Mutational analysis of an antibody Fv designed against a DUF4268 protein

The target is a DUF4268 domain-containing protein from a Flavobacteriales bacterium.

Target sequence: MWSKEESRNRKMRFFTNFGIYMKKYIPEYGEKIRWVNYRTGVNDIKFKIECQKKISRVCIDIVHKDQSIREIFYEQFEEFKSILNQSMDEMVWIKKYRLDSGYYIARIYTELTGPSINSESDWGEIYCFIEKNLIALHEFWEVSQDIFRDLDN

Starting Fv, numbered sequentially along each chain: VH: EVQLLESGGGLVQPGGSLRLSCAASGFTFSSSWMAWVRQAPGKGLEWVSRIGDKPLFIHYADSVKGRFTISRDNSKNTLYLQMNSLRAEDTAVYYCAGDGSGSSRRRRYGSSDLFDHWGQGTLVTVSS VL: DIQMTQSPSSLSASVGDRVTITCRASQSVYSLLAWYQQKPGKAPKLLIYKSSTLQTGVPSRFSGSGSGTEFSLTISGLQPDDFATYYCQQVLSLPLTFGQGTKVEIK

Computed backbone of the complex, before any changes:
């Protein structure tokens, strides 16, 4: 069993090296994109990366406390479902997803099963999975974010 | 069938300029990441520049930075390399290369910087 | 910059031989390594990506292995069509870098 300190250090090194991997998407001039802590500009929408023993995920999380408001945002994402399906890997759509904390969110995600964050030989494959789906999600967000900002108001 | 066809190479004096073109067909050029890779006679491969499907992601090798400009015209399915202030060490065959793995494609290669399509190359000779 | 060093620089082998080419990275590139074949007068051709995944249409006599800093390309049962120069490429970070090449010649 890994100690909490060993697991935390491995996860920190994994994401530090992922940041380095994603430097190829930093423009030579202009603002860099925070791929790990992505800034959507909409408080209730987060783009999350989750990497576990045999599962890695790229997630759209709708985090508003009020379920009715989460459903409004979720339904707006559903209007874009065919566009998302064209660029993202196969996605799972969950209106009511229970976090480990006990809170509920809506989550739309794609996942890679098998490769493990606990095996460094797998990191390259995990990075490629995250890269592809984050770039697709970023490009979707560049053209759609104003619609979601309008909902936030 | 994917085709990449370079043109614009030739003999030029040091300090001169050339513009290379790469005509693309048989794939969705507007969603593909494209690059120039060169090979000096009898030497290995050297990456020169790359451009994303949107011009925002443009990068150059240090040896050409400030002298070369990569660009694309998606309406003409054409990639360009403007080469200025040419030097003898720029003498090479210049290849147009690309992949379909960029921003809008399902993951097949694990990285957007793989070159699964190449043109035939065009020779640039910089000599007095 | 990540330097890629291939060994050997050249080799001579007979049809039917098993040949192995190695590639060493100056720092870990995980599995983010590709192999290219270039025949004389032709453009390079992608053979292998992610260290060991064969590109579509590449004969199964080609195989790749390795991770981290050490990688190998193996040709099992060398054919006349395999006379070429082989290059490894790291795809972890810019600048993208290739090995210097390994020329495979028939005896």
């Amino acid at each position: 069993m890994w100690s909490k300190e060993e697991s935390r250090n491995r996860k920190m090194r994994f994401f530090t090296n992922f940041g380095i991997y994603m430097k190829k998407y930093i423009p030579e001039y202009g603002e860099k994109i925070r791929w790990v802590n992505y800034r959507t500009g909409v408080n209730d929408i987060k783009f999350k990366i989750e990497c576990q023993k045999k599962i890695s995920r790229v997630c759209i999380d709708i985090v508003h406390k009020d379920q009715s408001i989460r459903e409004i945002f979720y339904e707006q994402f559903e209007e874009f479902k065919s566009i998302l399906n064209q660029s993202m890997d196969e996605m799972v759509w969950i209106k009511k997803y229970r976090l480990d904390s006990g809170y509920y969110i809506a989550r739309i995600y794609t996942e890679l099963t098998g490769p493990s964050i606990n095996s460094e030989s797998d990191w390259g494959e995990i990075y490629c999975f995250i890269e592809k789906n984050l770039i697709a999600l970023h490009e979707f967000w560049e053209v759609s974010q104003d619609i979601f900002r309008d909902l936030d108001n | 069938e994917v085709q990449l066809l370079e043109s614009g190479g030739g003999l030029v004096q040091p300090g001169g300029s050339l513009r290379l073109s790469c005509a693309a067909s048989g794939f969705t050029f507007s969603s593909s990441w494209m690059a120039w890779v060169r090979q000096a006679p009898g030497k290995g491969l050297e990456w020169v520049s790359r451009i994303g499907d949107k011009p925002l992601f443009i990068h150059y090798a240090d040896s050409v930075k400030g002298r070369f400009t990569i660009s694309r015209d998606n309406s003409k399915n054409t990639l360009y390399l403007q080469m200025n202030s040419l030097r003898a060490e720029d003498t090479a065959v210049y290849y147009c290369a690309g992949d379909g793995s960029g921003s809008s494609r399902r993951r097949r290669y694990g990285s957007s910087d793989l070159f699964d399509h190449w043109g035939q190359g065009t020779l640039v000779t910089v000599s007095s | 910059d990540i330097q890629m060093t291939q060994s050997p620089s050249s080799l001579s082998a007979s049809v039917g031989d098993r040949v192995t080419i190695t590639c060493r990275a100056s720092q870990s590139v995980y599995s983010l390594l590709a192999w290219y074949q270039q025949k004389p007068g032709k453009a390079p051709k992608l053979l292998i990506y992610k260290s060991s995944t064969l590109q579509t249409g590449v004969p199964s006599r080609f195989s790749g292995s390795g991770s981290g800093t050490e990688f190998s390309l193996t040709i099992s049962g060398l054919q006349p069509d395999d006379f070429a120069t082989y290059y490894c490429q790291q795809v972890l970070s810019l600048p993208l870098t290739f090995g210097q090449g390994t020329k495979v010649e028939i005896k």

All structures and changes in binding are computed predictions, not measurements.

In step 1, mutating VH arginine 105 to leucine and aspartate 113 to tryptophan, both in CDR-H3, produces far looser predicted binding than the starting parent sequence. VH Arg105 has no stable contact, whereas VH Asp113 forms a salt bridge with target Lys24. The mutant cannot be placed reliably. A bulky, uncharged ring at position 113 is a plausible cause, but the mutations are not separated.

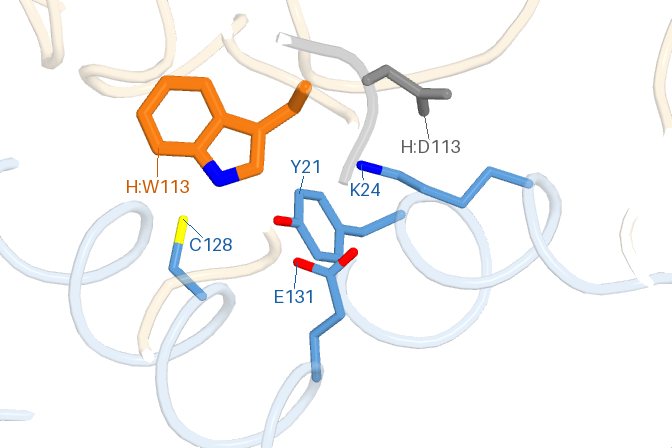
VH aspartate 113 to tryptophan, with the old side chain in gray, the new in orange, and target Tyr21, Lys24, Cys128 and Glu131 in blue. Each close-up shows one of several predicted models, with close polar atoms joined by dashes; the text follows the consensus of the predictions, so the two can differ.

If VH arginine 107 is mutated to leucine and VL leucine 32 to proline (step 2), binding is likely to be much poorer. In the parent sequence, VH Arg107 rests on target Lys132, and VL Leu32 on target Tyr21 and Gly124. No dependable complex emerges. Either contact may matter, and proline may also distort CDR-L1.

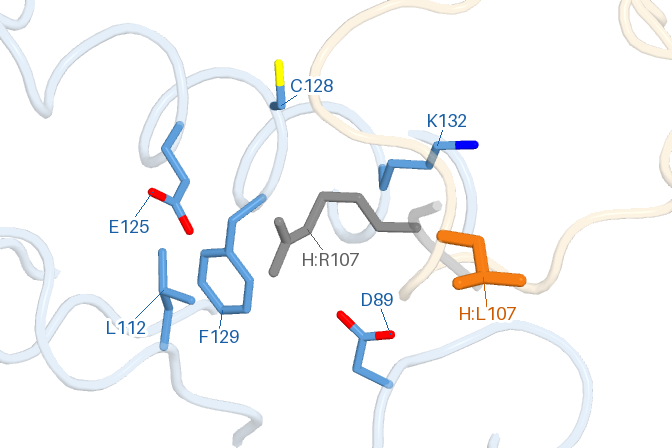
VH arginine 107 to leucine, overlaid on the parent pose near target Asp89, Leu112 and Lys132.

Following mutation of VH aspartate 113 to glutamate and VL valine 91 to threonine (step 3), the modelled complex is about equally stable. Target Lys24 loses its salt bridge to VH Asp113 and its hydrogen bond to the VL Val91 backbone. A new salt bridge between VH Lys54 and target Glu139 may compensate. The parent sequence is retained.

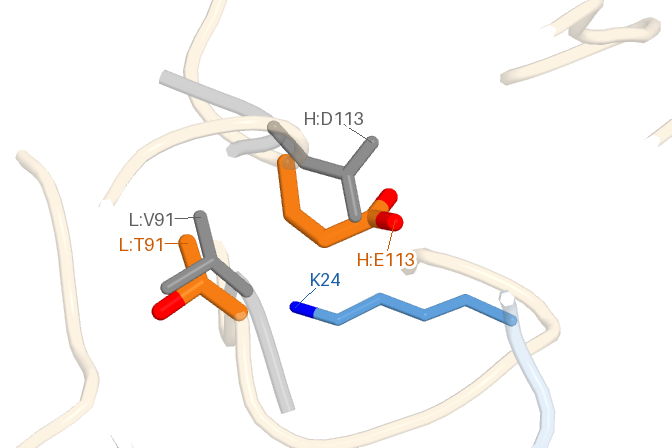
VH aspartate 113 to glutamate and VL valine 91 to threonine, beside target Lys24.

For VH phenylalanine 57 to valine, histidine 59 to valine and serine 112 to lysine, with VL serine 31 to tyrosine (step 4), predicted binding is far lower. VH Phe57 originally covers target Tyr25, Pro27 and Ile33. Hydrogen bonds link VH His59 to the target Ile26 backbone and VH Ser112 to target Tyr25 and Glu131, while VL Ser31 is peripheral. The mutant has no reliable pose, and no single mutation can be blamed.

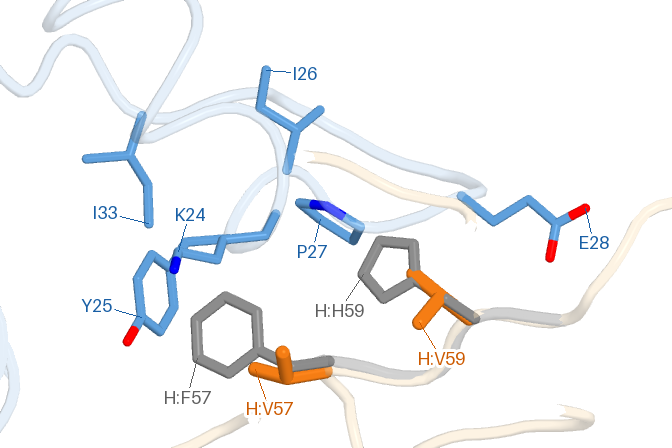
VH phenylalanine 57 and histidine 59 to valine, overlaid on the parent pose near target Lys24 to Glu28 and Ile33.

In step 5, mutating VH serine 101 to glycine and serine 111 to tyrosine produces roughly equivalent predicted binding. Neither CDR-H3 position holds a contact before or after, so the added ring finds no partner. VH Phe57 slips off target Ile33, and the mutations are not kept.

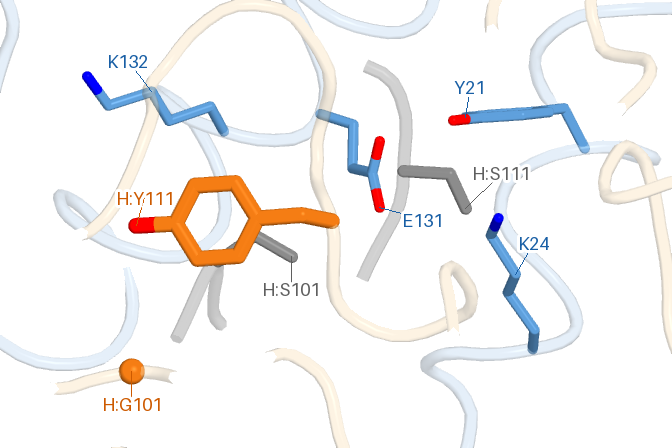
VH serine 111 to tyrosine and serine 101 to glycine, with target Tyr21, Lys24, Glu131 and Lys132.

If VH serine 103 is mutated to lysine (step 6), binding is likely to be comparable. Neither side chain at this CDR-H3 position engages the target consistently, and the parent sequence stands.

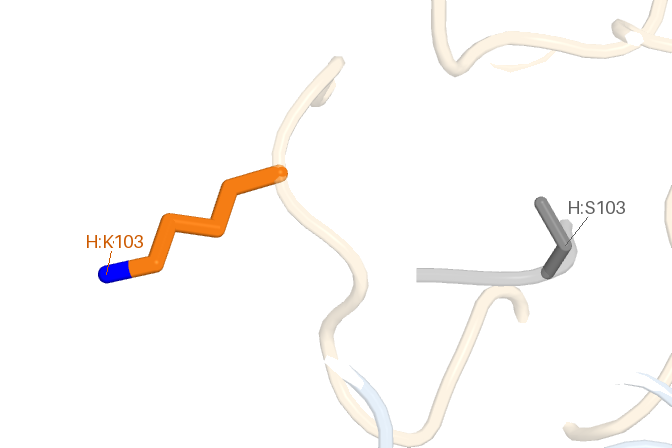
VH serine 103 to lysine, with the parent overlaid on the new pose and no target residue close enough to draw.

Following mutation of VL leucine 92 to isoleucine in CDR-L3 (step 7), the complex is predicted to be about as stable. Both isomers lie against target Tyr21 and offer similar hydrophobic surface. Added contacts from VL Tyr30 to target Gly124 and VL Leu32 to target Cys128 bring no clear benefit, and leucine stays.

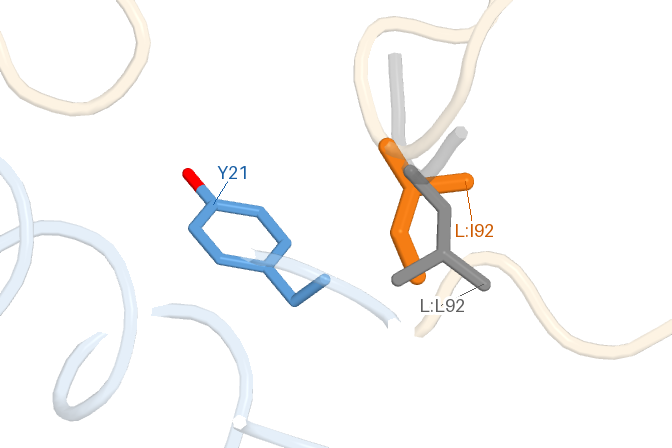
VL leucine 92 to isoleucine, beside target Tyr21.

For VL leucine 92 to phenylalanine (step 8), predicted binding is far higher. Leucine packs only against target Tyr21, whereas phenylalanine also reaches Asn17, Ile20 and Tyr127. The larger ring probably fills this helical, partly aromatic surface better, outweighing the loss of the VL Val91 hydrogen bond to target Lys24 and the VH Phe57 contact with target Ile33. This mutant becomes the parent sequence.

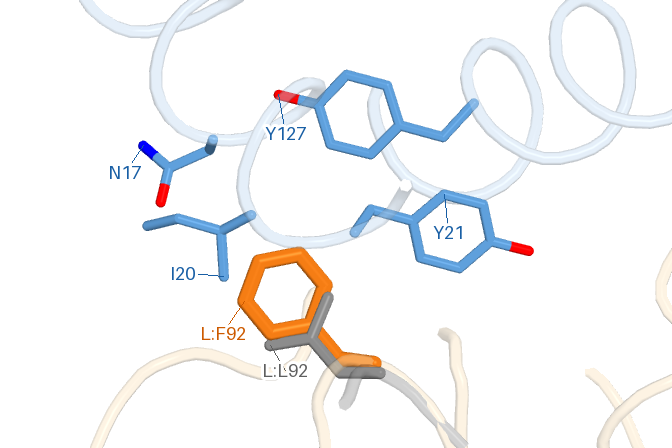
VL leucine 92 to phenylalanine, among target Asn17, Ile20, Tyr21 and Tyr127.

In step 9, mutating VH proline 55 to leucine, leucine 56 to isoleucine and isoleucine 58 to serine, with VL phenylalanine 92 to serine, produces far looser predicted binding. The three CDR-H2 positions disengage, giving up the packing of VH Leu56 against target Pro27 and its backbone hydrogen bond with target Glu28. VL Ser92 only grazes target Tyr21. Step 8 suggests that losing the ring contributes.

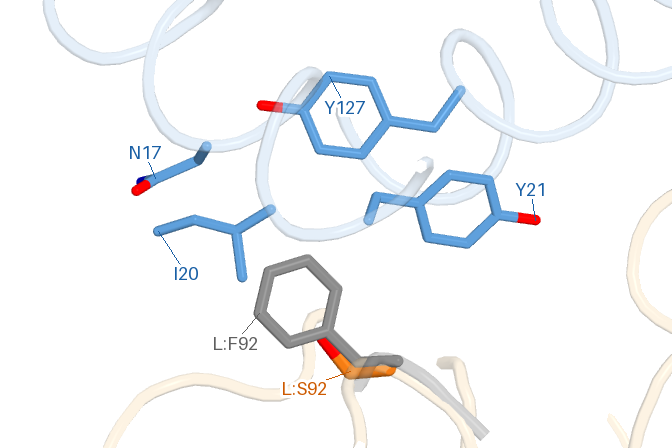
VL phenylalanine 92 to serine, among target Asn17, Ile20, Tyr21 and Tyr127.

If VH histidine 59 to glutamate and aspartate 113 to tyrosine are combined with VL serine 31 to leucine and phenylalanine 92 to tyrosine (step 10), binding is likely to be much poorer. Target Lys24 loses contact with VH position 59 and trades its salt bridge for packing against VH Tyr113. VL Leu31 meets target Gly124, while VL Tyr92 hydrogen-bonds to the target Asn17 backbone but leaves target Tyr127. The gains apparently fail to offset the losses, though individual effects are unresolved.

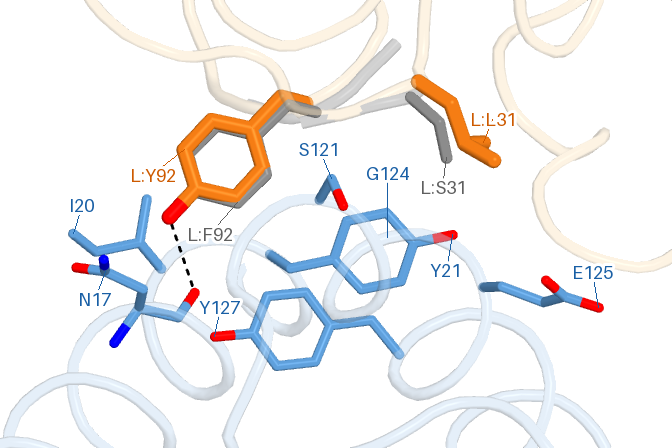
VL phenylalanine 92 to tyrosine and serine 31 to leucine, near target Asn17, Tyr21, Gly124 and Tyr127.

Following mutation of VH leucine 56 to serine (step 11), the modelled complex is about equally stable. Serine still touches target Pro27 but lacks the backbone hydrogen bond with target Glu28, and VH Phe57 loses some packing. Salt bridges from VH Lys54 to target Glu142 and VH Lys65 to target Glu28 may balance this. The parent sequence is unchanged.

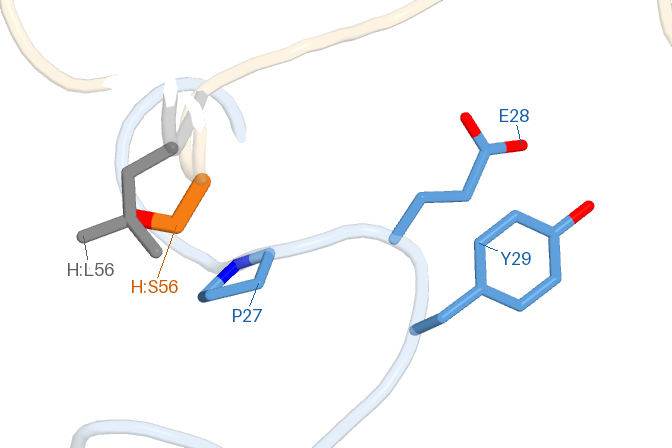
VH leucine 56 to serine, beside target Pro27, Glu28 and Tyr29.

For VH aspartate 53 to threonine, tyrosine 109 to asparagine and glycine 110 to glutamate, with VL valine 91 to alanine (step 12), predicted binding is steady. Replacing VH Tyr109 sacrifices packing against target Cys128 and Phe129 and a hydrogen bond to the target Glu125 backbone. Removing the charge of VH Asp53 near target Glu139 may compensate by easing repulsion. The other two positions make marginal contact at most, and the set is not adopted.

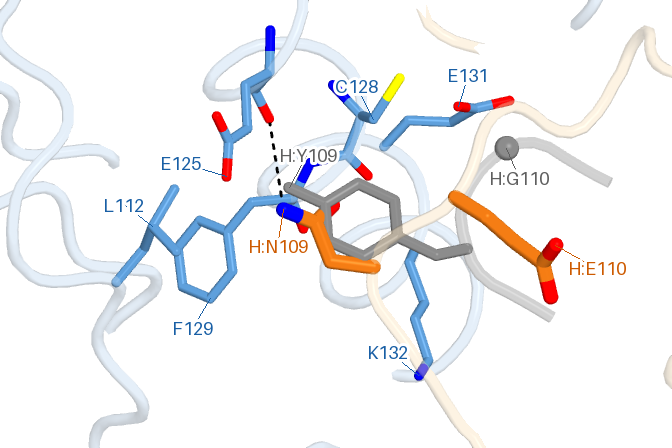
VH tyrosine 109 to asparagine and glycine 110 to glutamate, near target Glu125, Cys128, Phe129 and Glu131.

In step 13, mutating VH serine 112 to proline and VL tyrosine 30 to phenylalanine produces tighter predicted binding. VH Pro112 gives up hydrogen bonds to target Tyr25 and Glu131. VL Phe30 loses one to target Asn17 but still packs there and against target Trp123 and Tyr127. These losses do not explain the gain. Proline may stiffen CDR-H3, and new contacts from VH Trp33 to target Lys24 and VH Tyr109 to target Asp89 and Lys132 may help. Both mutations enter the parent sequence.

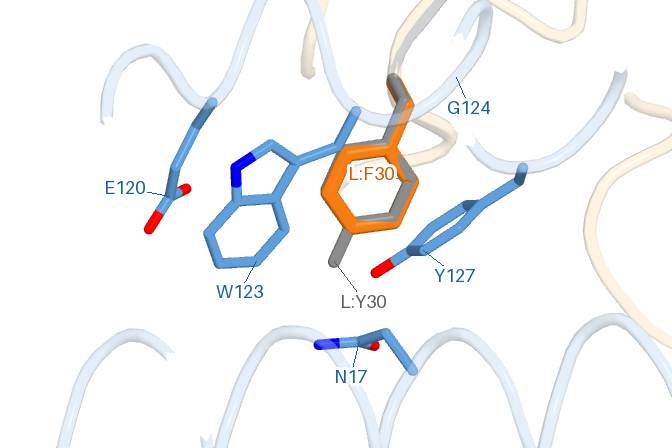
VL tyrosine 30 to phenylalanine, near target Asn17, Trp123 and Tyr127.

If VH glycine 52 is mutated to threonine and leucine 56 to serine (step 14), binding is likely to be comparable. The pose shifts, and VH position 56 exchanges target Pro27 and Glu28 for a hydrogen bond to target Glu139, while VH position 52 remains unengaged. VH Phe57 reaches target Trp35 and Ile135, but lost packing at target Lys24 and Lys132 may cancel the benefit. The parent sequence is retained.

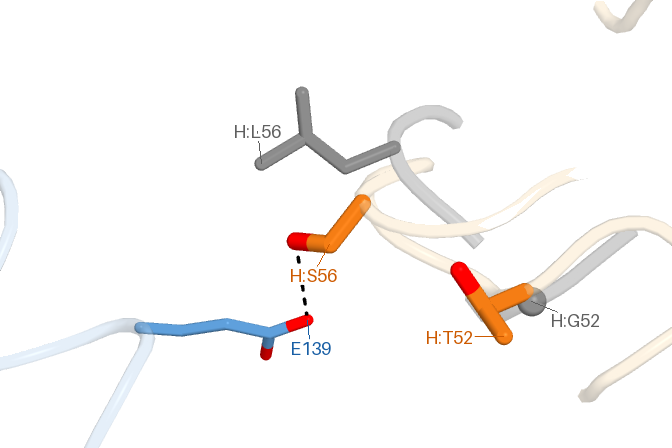
VH leucine 56 to serine and glycine 52 to threonine near target Glu139, with the parent overlaid on the new pose.

Following mutation of VH phenylalanine 57 to methionine, glycine 110 to phenylalanine and aspartate 113 to serine, with VL phenylalanine 92 to aspartate (step 15), the complex is predicted to be far less stable. The set removes the rings that meet target Tyr25 to Pro27 and target Asn17, Ile20 and Tyr21, deletes the charge paired with target Lys24, and adds bulk where glycine skims the surface. Any of these could contribute, and no trustworthy pose is obtained.

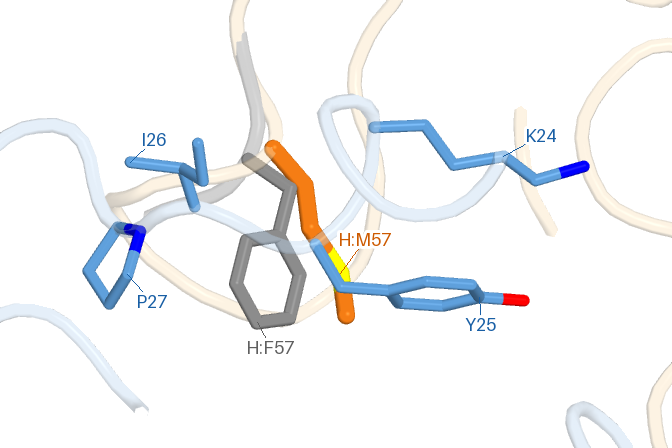
VH phenylalanine 57 to methionine, overlaid on the parent pose beside target Lys24 to Pro27.

For VH glycine 52 to threonine, aspartate 53 to proline, leucine 56 to serine and glycine 110 to tyrosine (step 16), predicted binding is higher. In a shifted pose, VH Thr52 packs against target Tyr25 and hydrogen-bonds to target Glu139, contacts that glycine lacks. VH Ser56 leaves target Pro27 and Glu28 to hydrogen-bond with target Glu139 and Glu142. Comparison with step 14 shows that the gain requires VH Pro53, VH Tyr110 or both, although each only brushes the target. Proline may remove repulsion and shape CDR-H2 for this acidic helix. All four mutations are kept.

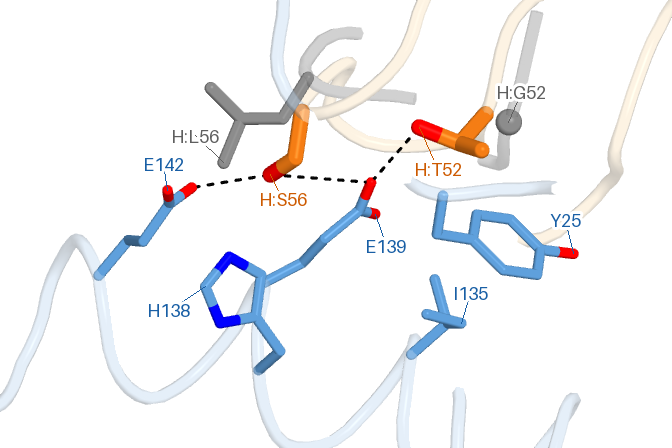
VH leucine 56 to serine and glycine 52 to threonine near target Tyr25, Glu139 and Glu142, with the parent overlaid on the new pose.

The best design combines steps 8, 13 and 16. Its interface is modelled with confidence, and its predicted binding is far better than that of the starting Fv.

Final Fv: VH: EVQLLESGGGLVQPGGSLRLSCAASGFTFSSSWMAWVRQAPGKGLEWVSRITPKPSFIHYADSVKGRFTISRDNSKNTLYLQMNSLRAEDTAVYYCAGDGSGSSRRRRYYSPDLFDHWGQGTLVTVSS VL: DIQMTQSPSSLSASVGDRVTITCRASQSVFSLLAWYQQKPGKAPKLLIYKSSTLQTGVPSRFSGSGSGTEFSLTISGLQPDDFATYYCQQVFSLPLTFGQGTKVEIK

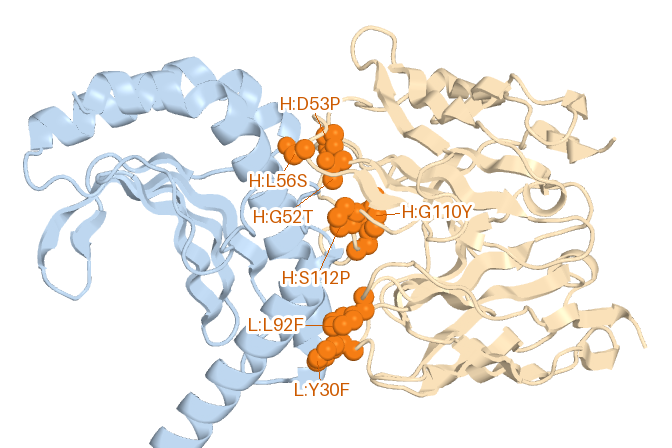
The final complex, with the target in pale blue, the binder in pale orange and side chains that differ from the start as orange spheres.

The predictions favor hydrophobic cover on the target helices bearing Asn17, Ile20, Tyr21, Trp123 and Tyr127. VL Phe92 is the one improvement isolated by a single mutation, and VL Phe30 and Leu32 pack nearby. The aromatic VH Trp33 and Phe57 engage the surface around target Tyr25 and Ile135. Target Lys24 pairs with the acidic VH Asp113, and its backbone accepts hydrogen bonds from VH Arg50 and His59. At target Glu139 and Glu142, the favored arrangement has small hydroxyl side chains at VH positions 52 and 56, lysine at 54 and proline in place of aspartate at 53. VH Pro112 is favored jointly with VL Phe30.

The predictions disfavor combinations that remove the VH Phe57 ring, neutralize VH Asp113, put proline at VL position 32, or replace VL Phe92 with serine, aspartate or tyrosine, although none of these is tested alone. Mutations confined to CDR-H3 positions that do not reach the target bring no predicted gain.